# Tuning a minibinder against an AIG2-like protein

The starting design is a 71-residue minibinder that rests three helices and their neighbouring loops against its target, a gamma-glutamylcyclotransferase AIG2-like domain-containing protein from Actinomycetota. All structures and outcomes here are computed, not measured.

Target: MSKQCRVVDEVFCYGTLLPGEQRWPFLAPFVLEHEPDQVSGRLYDTGLGYPAALFDRVGIIHGIRFRLESKRISEALTLLDEIEGAVEGLYHRVFLVTAMGFGVHAYQYGGDLKGLIDLPNGNWLAHQ

Starting binder: QERRYGSISAETLREILRAALADLRGYPGDEARRRRAAFLGGDRPYRPFMERIEAMAEEDPEIRELFRELQ

Co-folded model of the target and the binder:
């Protein structure tokens, strides 16, 4: 077991932060590279213009894994926590291992479960 | 000294705003307007980020200019 304290510098996104989506500019300044990936979980449409993921439910969520500048990861995560409403409990940052085996940060929905629309294909971009 | 608002630097905010303007130039007018509204707060109303931009724009001329261009 490695004893090194490795900073997790990858974020998995599945919604409005994706390239071509409306919030991509918040993430773009930090991104070095990205690749399609998947995580276990269930994806929903909130009906409010953004998706909701619950990573402890059965399913597959498709998205993009971004590698961010390691020296700026703390600033990036603080920004992402803010715009995802983590202080208010709307989304919670969690750690996941992706289908391709990478450890990532991701945002799990923490808001009201009423009215969520199931997206059984797990793909926000295809739903739009 | 670089001013910070909460957790991000003014330089980072300038980078984000420049990325937003560059992104919007890639879309036709109606789509650009929709994307601008969503970026500024449309997909999560009551966002503190909009208030942070406004506060920093009062003291940073480049942020002020970039924000004006976004509106």

The binder's I16, F39 and F49 gather around target F26 in a hydrophobic cluster. On one side, binder S9, T12 and E15 make polar contacts with target R72 and E75. On the other, binder R44 and R52 form salt bridges with target E84 and E82, respectively. Each variant is built on the best design so far, the template, and its mutations are kept only if it ranks better.

## The first two helices and nearby positions

T12V/A38E ranks worse than the starting design. In helix 1, valine still touches target F30 and E75, but lacks the hydroxyl of threonine and loses the hydrogen bonds to R72 and E75. In helix 2, E38 lies against target Q22 as alanine did. The lost bonds are a plausible cost, though either mutation could contribute.

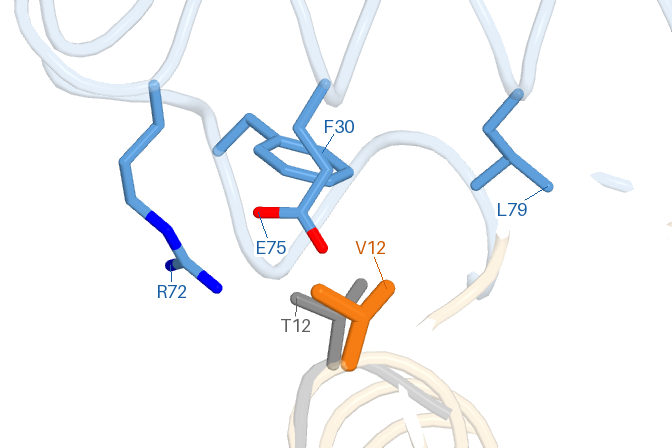
T12V beside target F30, R72, E75 and L79, with the old side chain gray, the new one orange and target residues blue. These views use one predicted model apiece and draw its polar contacts as dashes; the text follows the consensus of the predictions, so the two can differ.

Y27R/R47L scores level with the template. Loop position 27 only grazes target G20 with either side chain, and position 47 in helix 3 has no stable contact before or after, which may explain the indifference.

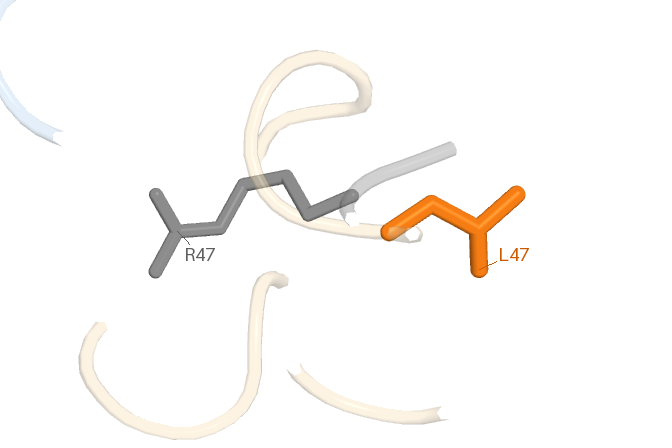
R47L, with the old binder laid onto the new pose and no target residue close enough to draw.

A19I/D23F also leaves the ranking about where it was. Isoleucine extends helix 1's contact from target P25 to A28 and P29, while position 23 trades P25 for G20. The added hydrophobic bulk brings no evident net gain.

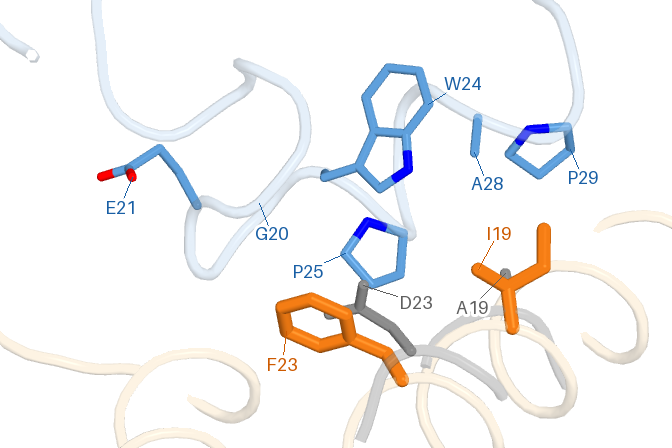
A19I and D23F near target G20, P25, A28 and P29.

## Around target F26 and its polar flanks

Y5F/Y46H ranks better and becomes the template. Neither loop tyrosine had a lasting target contact, and F5 has none either. H46, however, hydrogen-bonds to target R23 and nestles against F26 and I83. The smaller ring may fit this spot more easily, although its effect is not separated from that of Y5F.

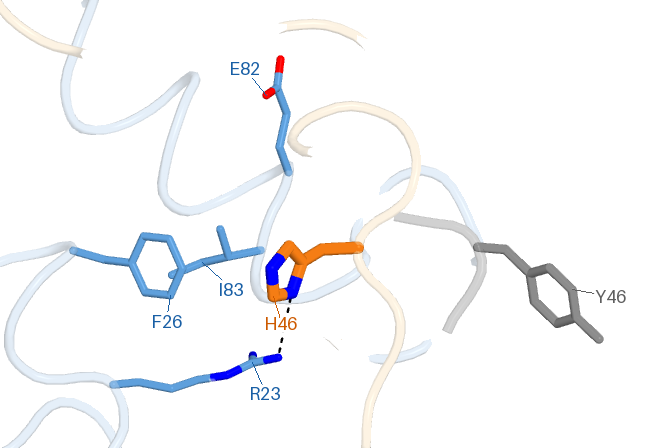
Y46H among target R23, F26, E82 and I83, with the old binder laid onto the new pose.

R3V/F39A is a poorer predicted binder. Position 3 stays off the interface, while alanine at 39 in helix 2 still touches target F26. A methyl group covers much less of an aromatic neighbour than a phenyl ring does, so a thinner hydrophobic cluster is the likely cause.

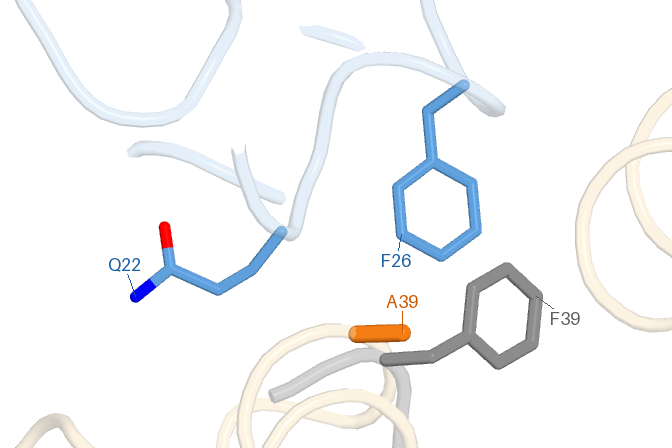
F39A next to target Q22 and F26.

T12N/E15Y scores far below the template. It replaces both the threonine that hydrogen-bonds to target R72 and E75 and the glutamate that pairs with R72. The variant cannot be placed reliably on the target, so damage to this network is an inference from the old contacts.

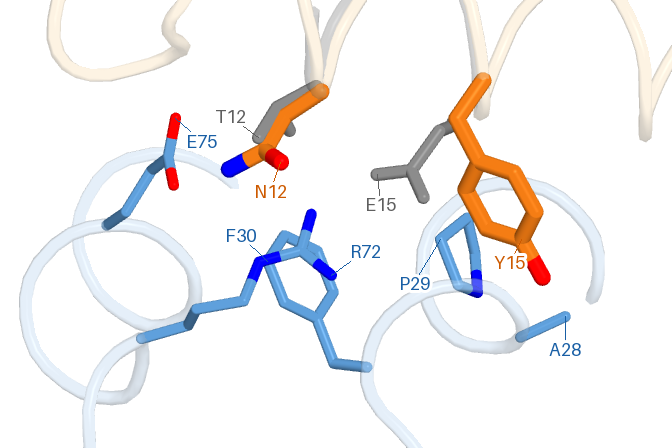
T12N and E15Y near target P29, F30, R72 and E75, with the variant laid onto the earlier pose.

With P45I/H46F, the ranking is essentially unchanged. I45 reaches target A86 and V87, where proline had no regular partner. F46 gives up the hydrogen bond to target R23 but lies against R23, F26 and I83. The binder shifts, gaining and losing contacts elsewhere, and these changes may cancel out.

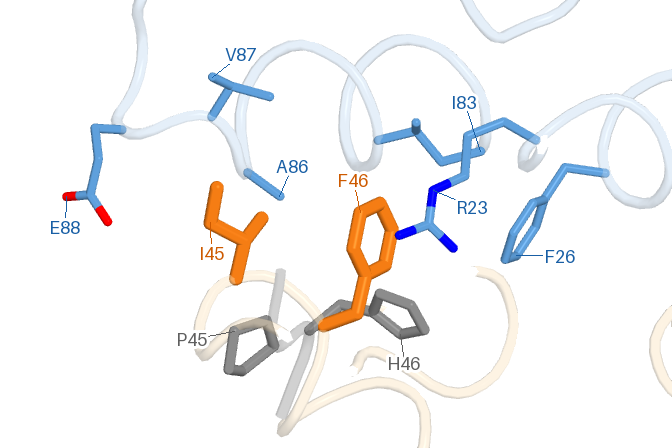
P45I and H46F beside target R23, F26, I83, A86 and V87, with the old binder laid onto the new pose.

T12D/F49Y ranks far worse, and its placement is uncertain. In the template's pose, aspartate would put a negative charge beside target E75, and tyrosine would bring a hydroxyl to the nonpolar patch of target F26, L79 and I83. Either could be costly.

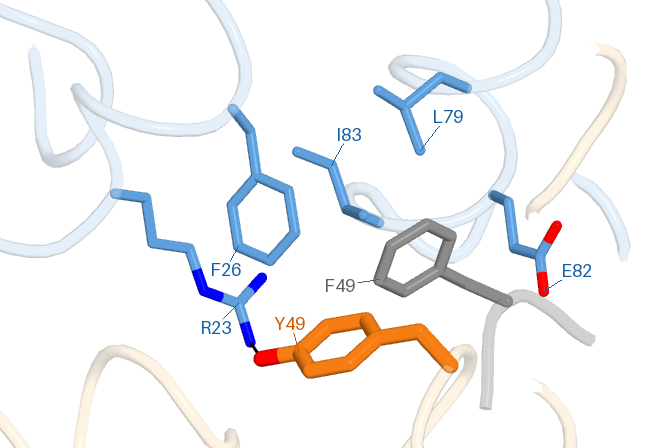
F49Y among target R23, F26, L79, E82 and I83.

I16V/R44A scores about the same as the template. The shorter valine keeps target F26 but no longer reaches L79. Alanine sheds the arginine's contacts, including a salt bridge to target E84 and a hydrogen bond to Y91. It also removes a positive charge close to target R23, which might offset those losses.

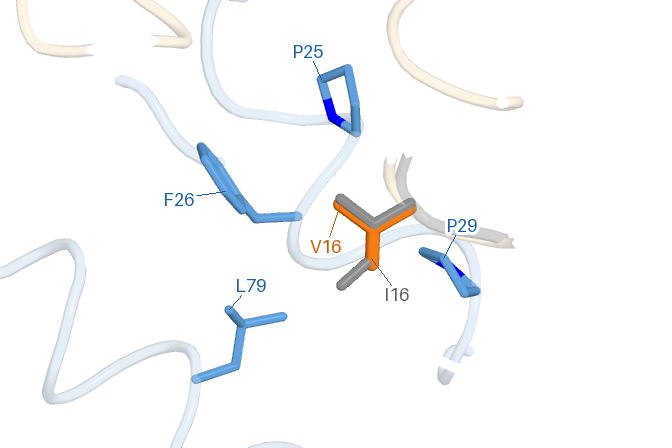
I16V with target P25, F26, P29 and L79.

G6P/I16V is a better predicted binder, and both mutations join the template. V16 again keeps target F26 and loses L79, while position 6 has no persistent contact as glycine or proline. Elsewhere, binder D43 gains a salt bridge to target R23 and binder P48 meets target V87 and E88, though H46 loses its hydrogen bond. Since I16V brought no gain alongside R44A, proline stiffening the N-terminal loop is a tempting explanation, but G6P is not tested alone.

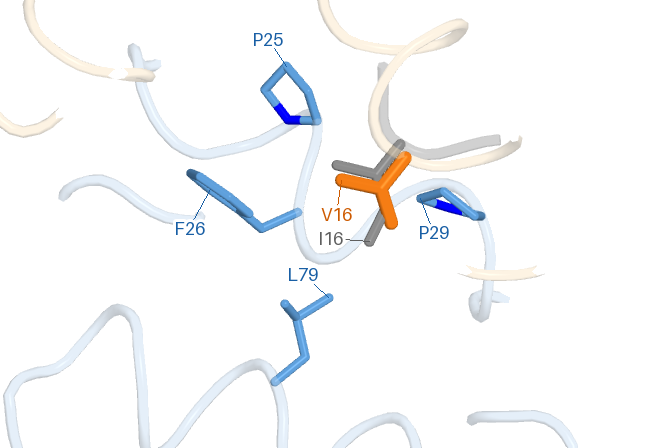
I16V facing target P25, F26, P29 and L79.

## Along the target's G20 to P25 stretch

E15G/A20I ranks worse than this new template. Isoleucine makes fuller contact with target P25 than alanine did, but glycine forfeits the salt bridge to target R72, and the pose shifts. Glycine may also loosen helix 1.

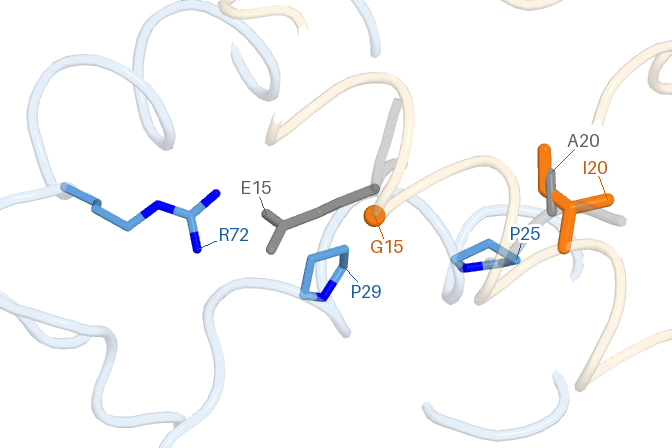
E15G and A20I near target P25, P29 and R72.

E2R/A38E scores below the template. Position 2 remains off the interface and E38 keeps alanine's contact with target Q22. Nearby, binder R35 loses its hydrogen bond to the backbone of target E21, and binder D43 loses its salt bridge. The new carboxylate may disturb these polar neighbours.

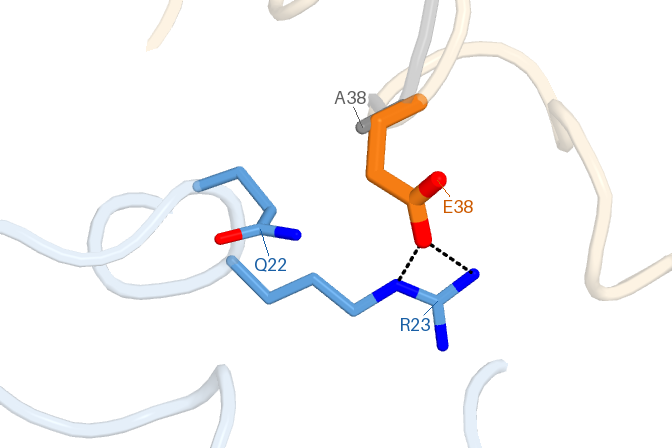
A38E beside target Q22 and R23.

T12V/D23Q is a far poorer predicted binder. Q23 stays against target P25 and adds a hydrogen bond to the E21 backbone, while binder R35 loses its own bond there. V12 once more preserves threonine's packing without its hydrogen bonds to target R72 and E75, suggesting that shape alone is not enough at this position.

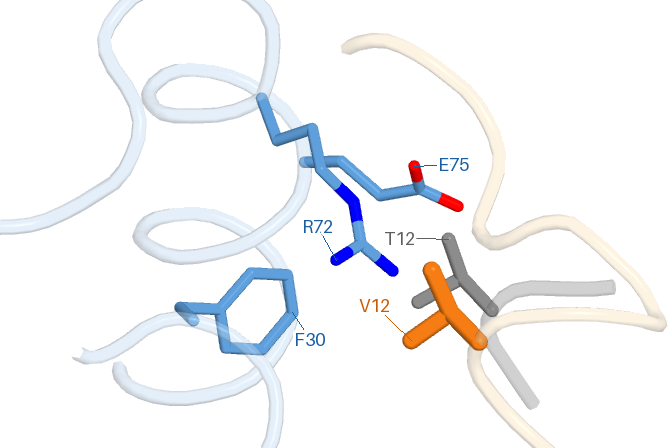
T12V with target F30, R72 and E75.

D23Q/A38E ranks worse. Both positions retain their partners, target P25 and Q22, and Q23 again gains a bond to the target E21 backbone as R35 loses one. The D43 salt bridge also disappears. The drop is smaller than with T12V/D23Q, consistent with T12V contributing to that larger fall.

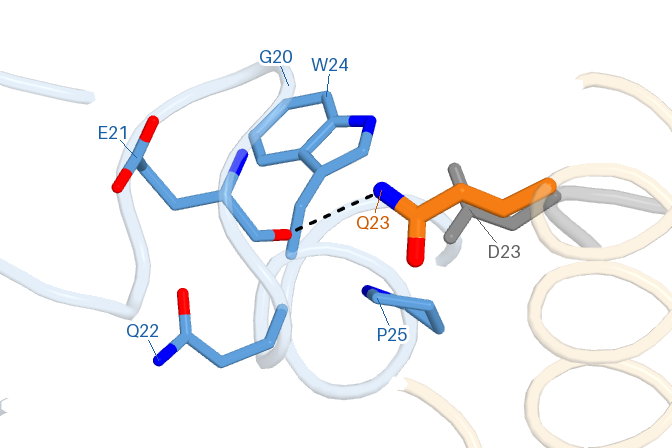
D23Q alongside target G20, E21, Q22, W24 and P25.

D23Q/P45V also scores below the template. Q23 leaves target P25 to touch W24 and hydrogen-bond to the backbone of G20 and E21, and V45 finds target V87. The pose moves, however, and binder I8 loses target T78 while R35 again loses its bond to E21. The new contacts seem to come at the expense of existing ones.

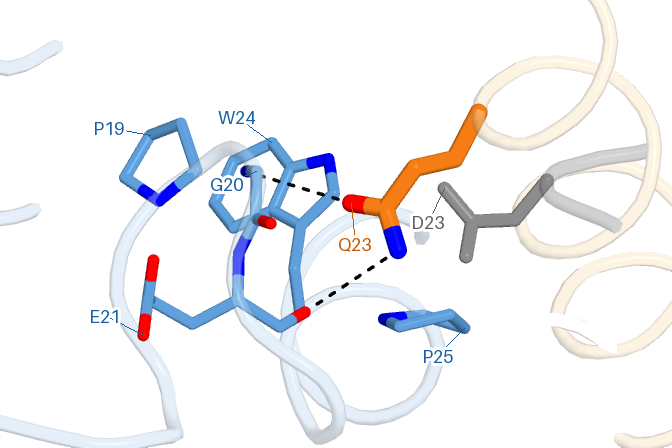
D23Q near target P19, G20, E21, W24 and P25.

E2R/Y27M gives a poorer predicted binder. Neither new side chain holds a target contact, and Y27 had only brushed target G20. Binder D23, D43 and R44 each lose an interaction, but the local contacts do not explain why.

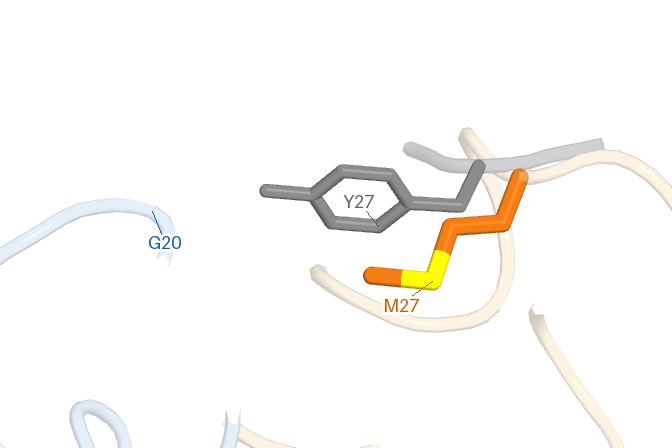
Y27M beside target G20.

## The hydrophobic cluster and its charged rim

R34L/F49R ranks far worse. Position 34 loses only a glancing contact with target Q22. Position 49 abandons target F26, L79 and I83 and instead forms salt bridges with E82 and E88. Those charge pairs probably cannot replace a ring seated in the hydrophobic cluster.

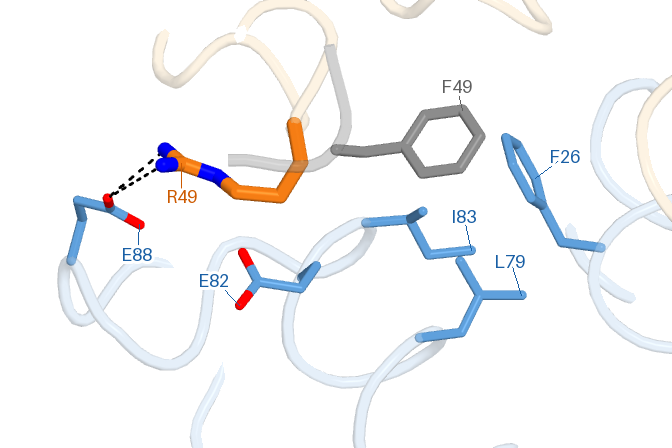
F49R among target F26, L79, E82, I83 and E88.

F5W/D43L scores far below the template. Position 5 still has no stable partner. Leucine at 43 exchanges the salt bridge to target R23 for nonpolar contacts with F26 and V87, and the binder shifts, with helix 2 losing contacts to target E21 and Q22. The leucine may be drawing its loop into a less favorable arrangement.

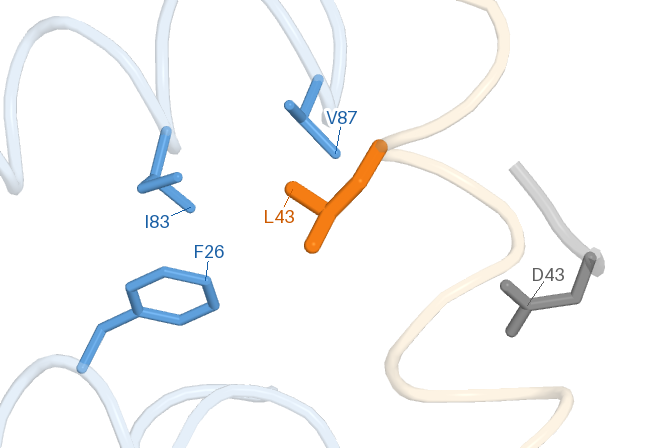
D43L near target F26, I83 and V87, with the old binder laid onto the new pose.

E15F/F39V is a far poorer predicted binder, with no dependable placement on the target. It removes both the charge that paired with target R72 and a ring that leaned on target F26, so it plausibly weakens two parts of the interface at once.

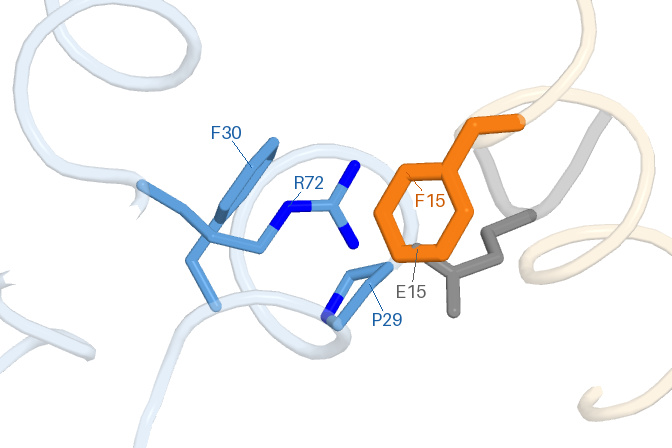
E15F beside target P29, F30 and R72.

## What this target wants

The best design carries Y5F/G6P/I16V/Y46H. It ranks far better than the start, and its interface is predicted with confidence.

Final binder: QERRFPSISAETLREVLRAALADLRGYPGDEARRRRAAFLGGDRPHRPFMERIEAMAEEDPEIRELFRELQ

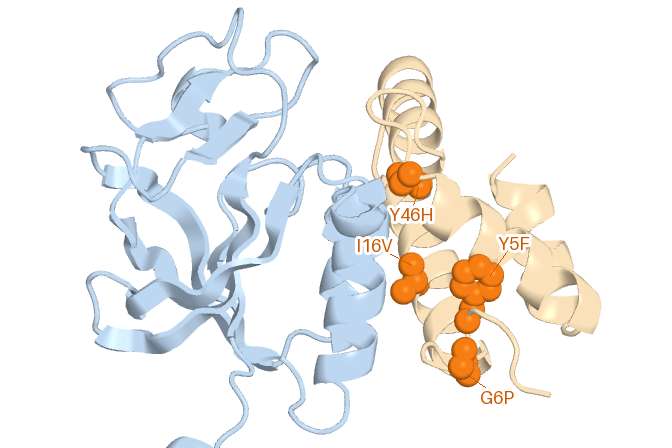
The final complex, with the target pale blue, the binder pale orange and side chains that differ from the start as orange spheres.

The predictions favor a hydrophobic centre over target F26, L79 and I83, with phenylalanines at binder positions 39 and 49 and a branched nonpolar residue at 16. Histidine suits position 46, and phenylalanine is tolerated there alongside P45I. F5 and P6 accompany the gains without steadily touching the target.

Beside that centre, the predictions favor threonine at 12 to hydrogen-bond with target R72 and E75, and glutamate at 15 to pair with R72. Every variant that changes either ranks worse. Around the remaining rim, the best design keeps R35 against the target's G20 and E21 backbone, D43 opposite target R23 and R52 opposite target E82. Binder R44 appears dispensable despite its extensive contacts.

Because the mutations come in pairs, individual blame remains tentative. Still, the predictions argue against shrinking F39, making position 49 polar or charged, making 43 hydrophobic, or introducing Q23 or E38. In these models, extra contacts at the edge do not make up for disturbing the aromatic cluster or the polar network around T12 and E15.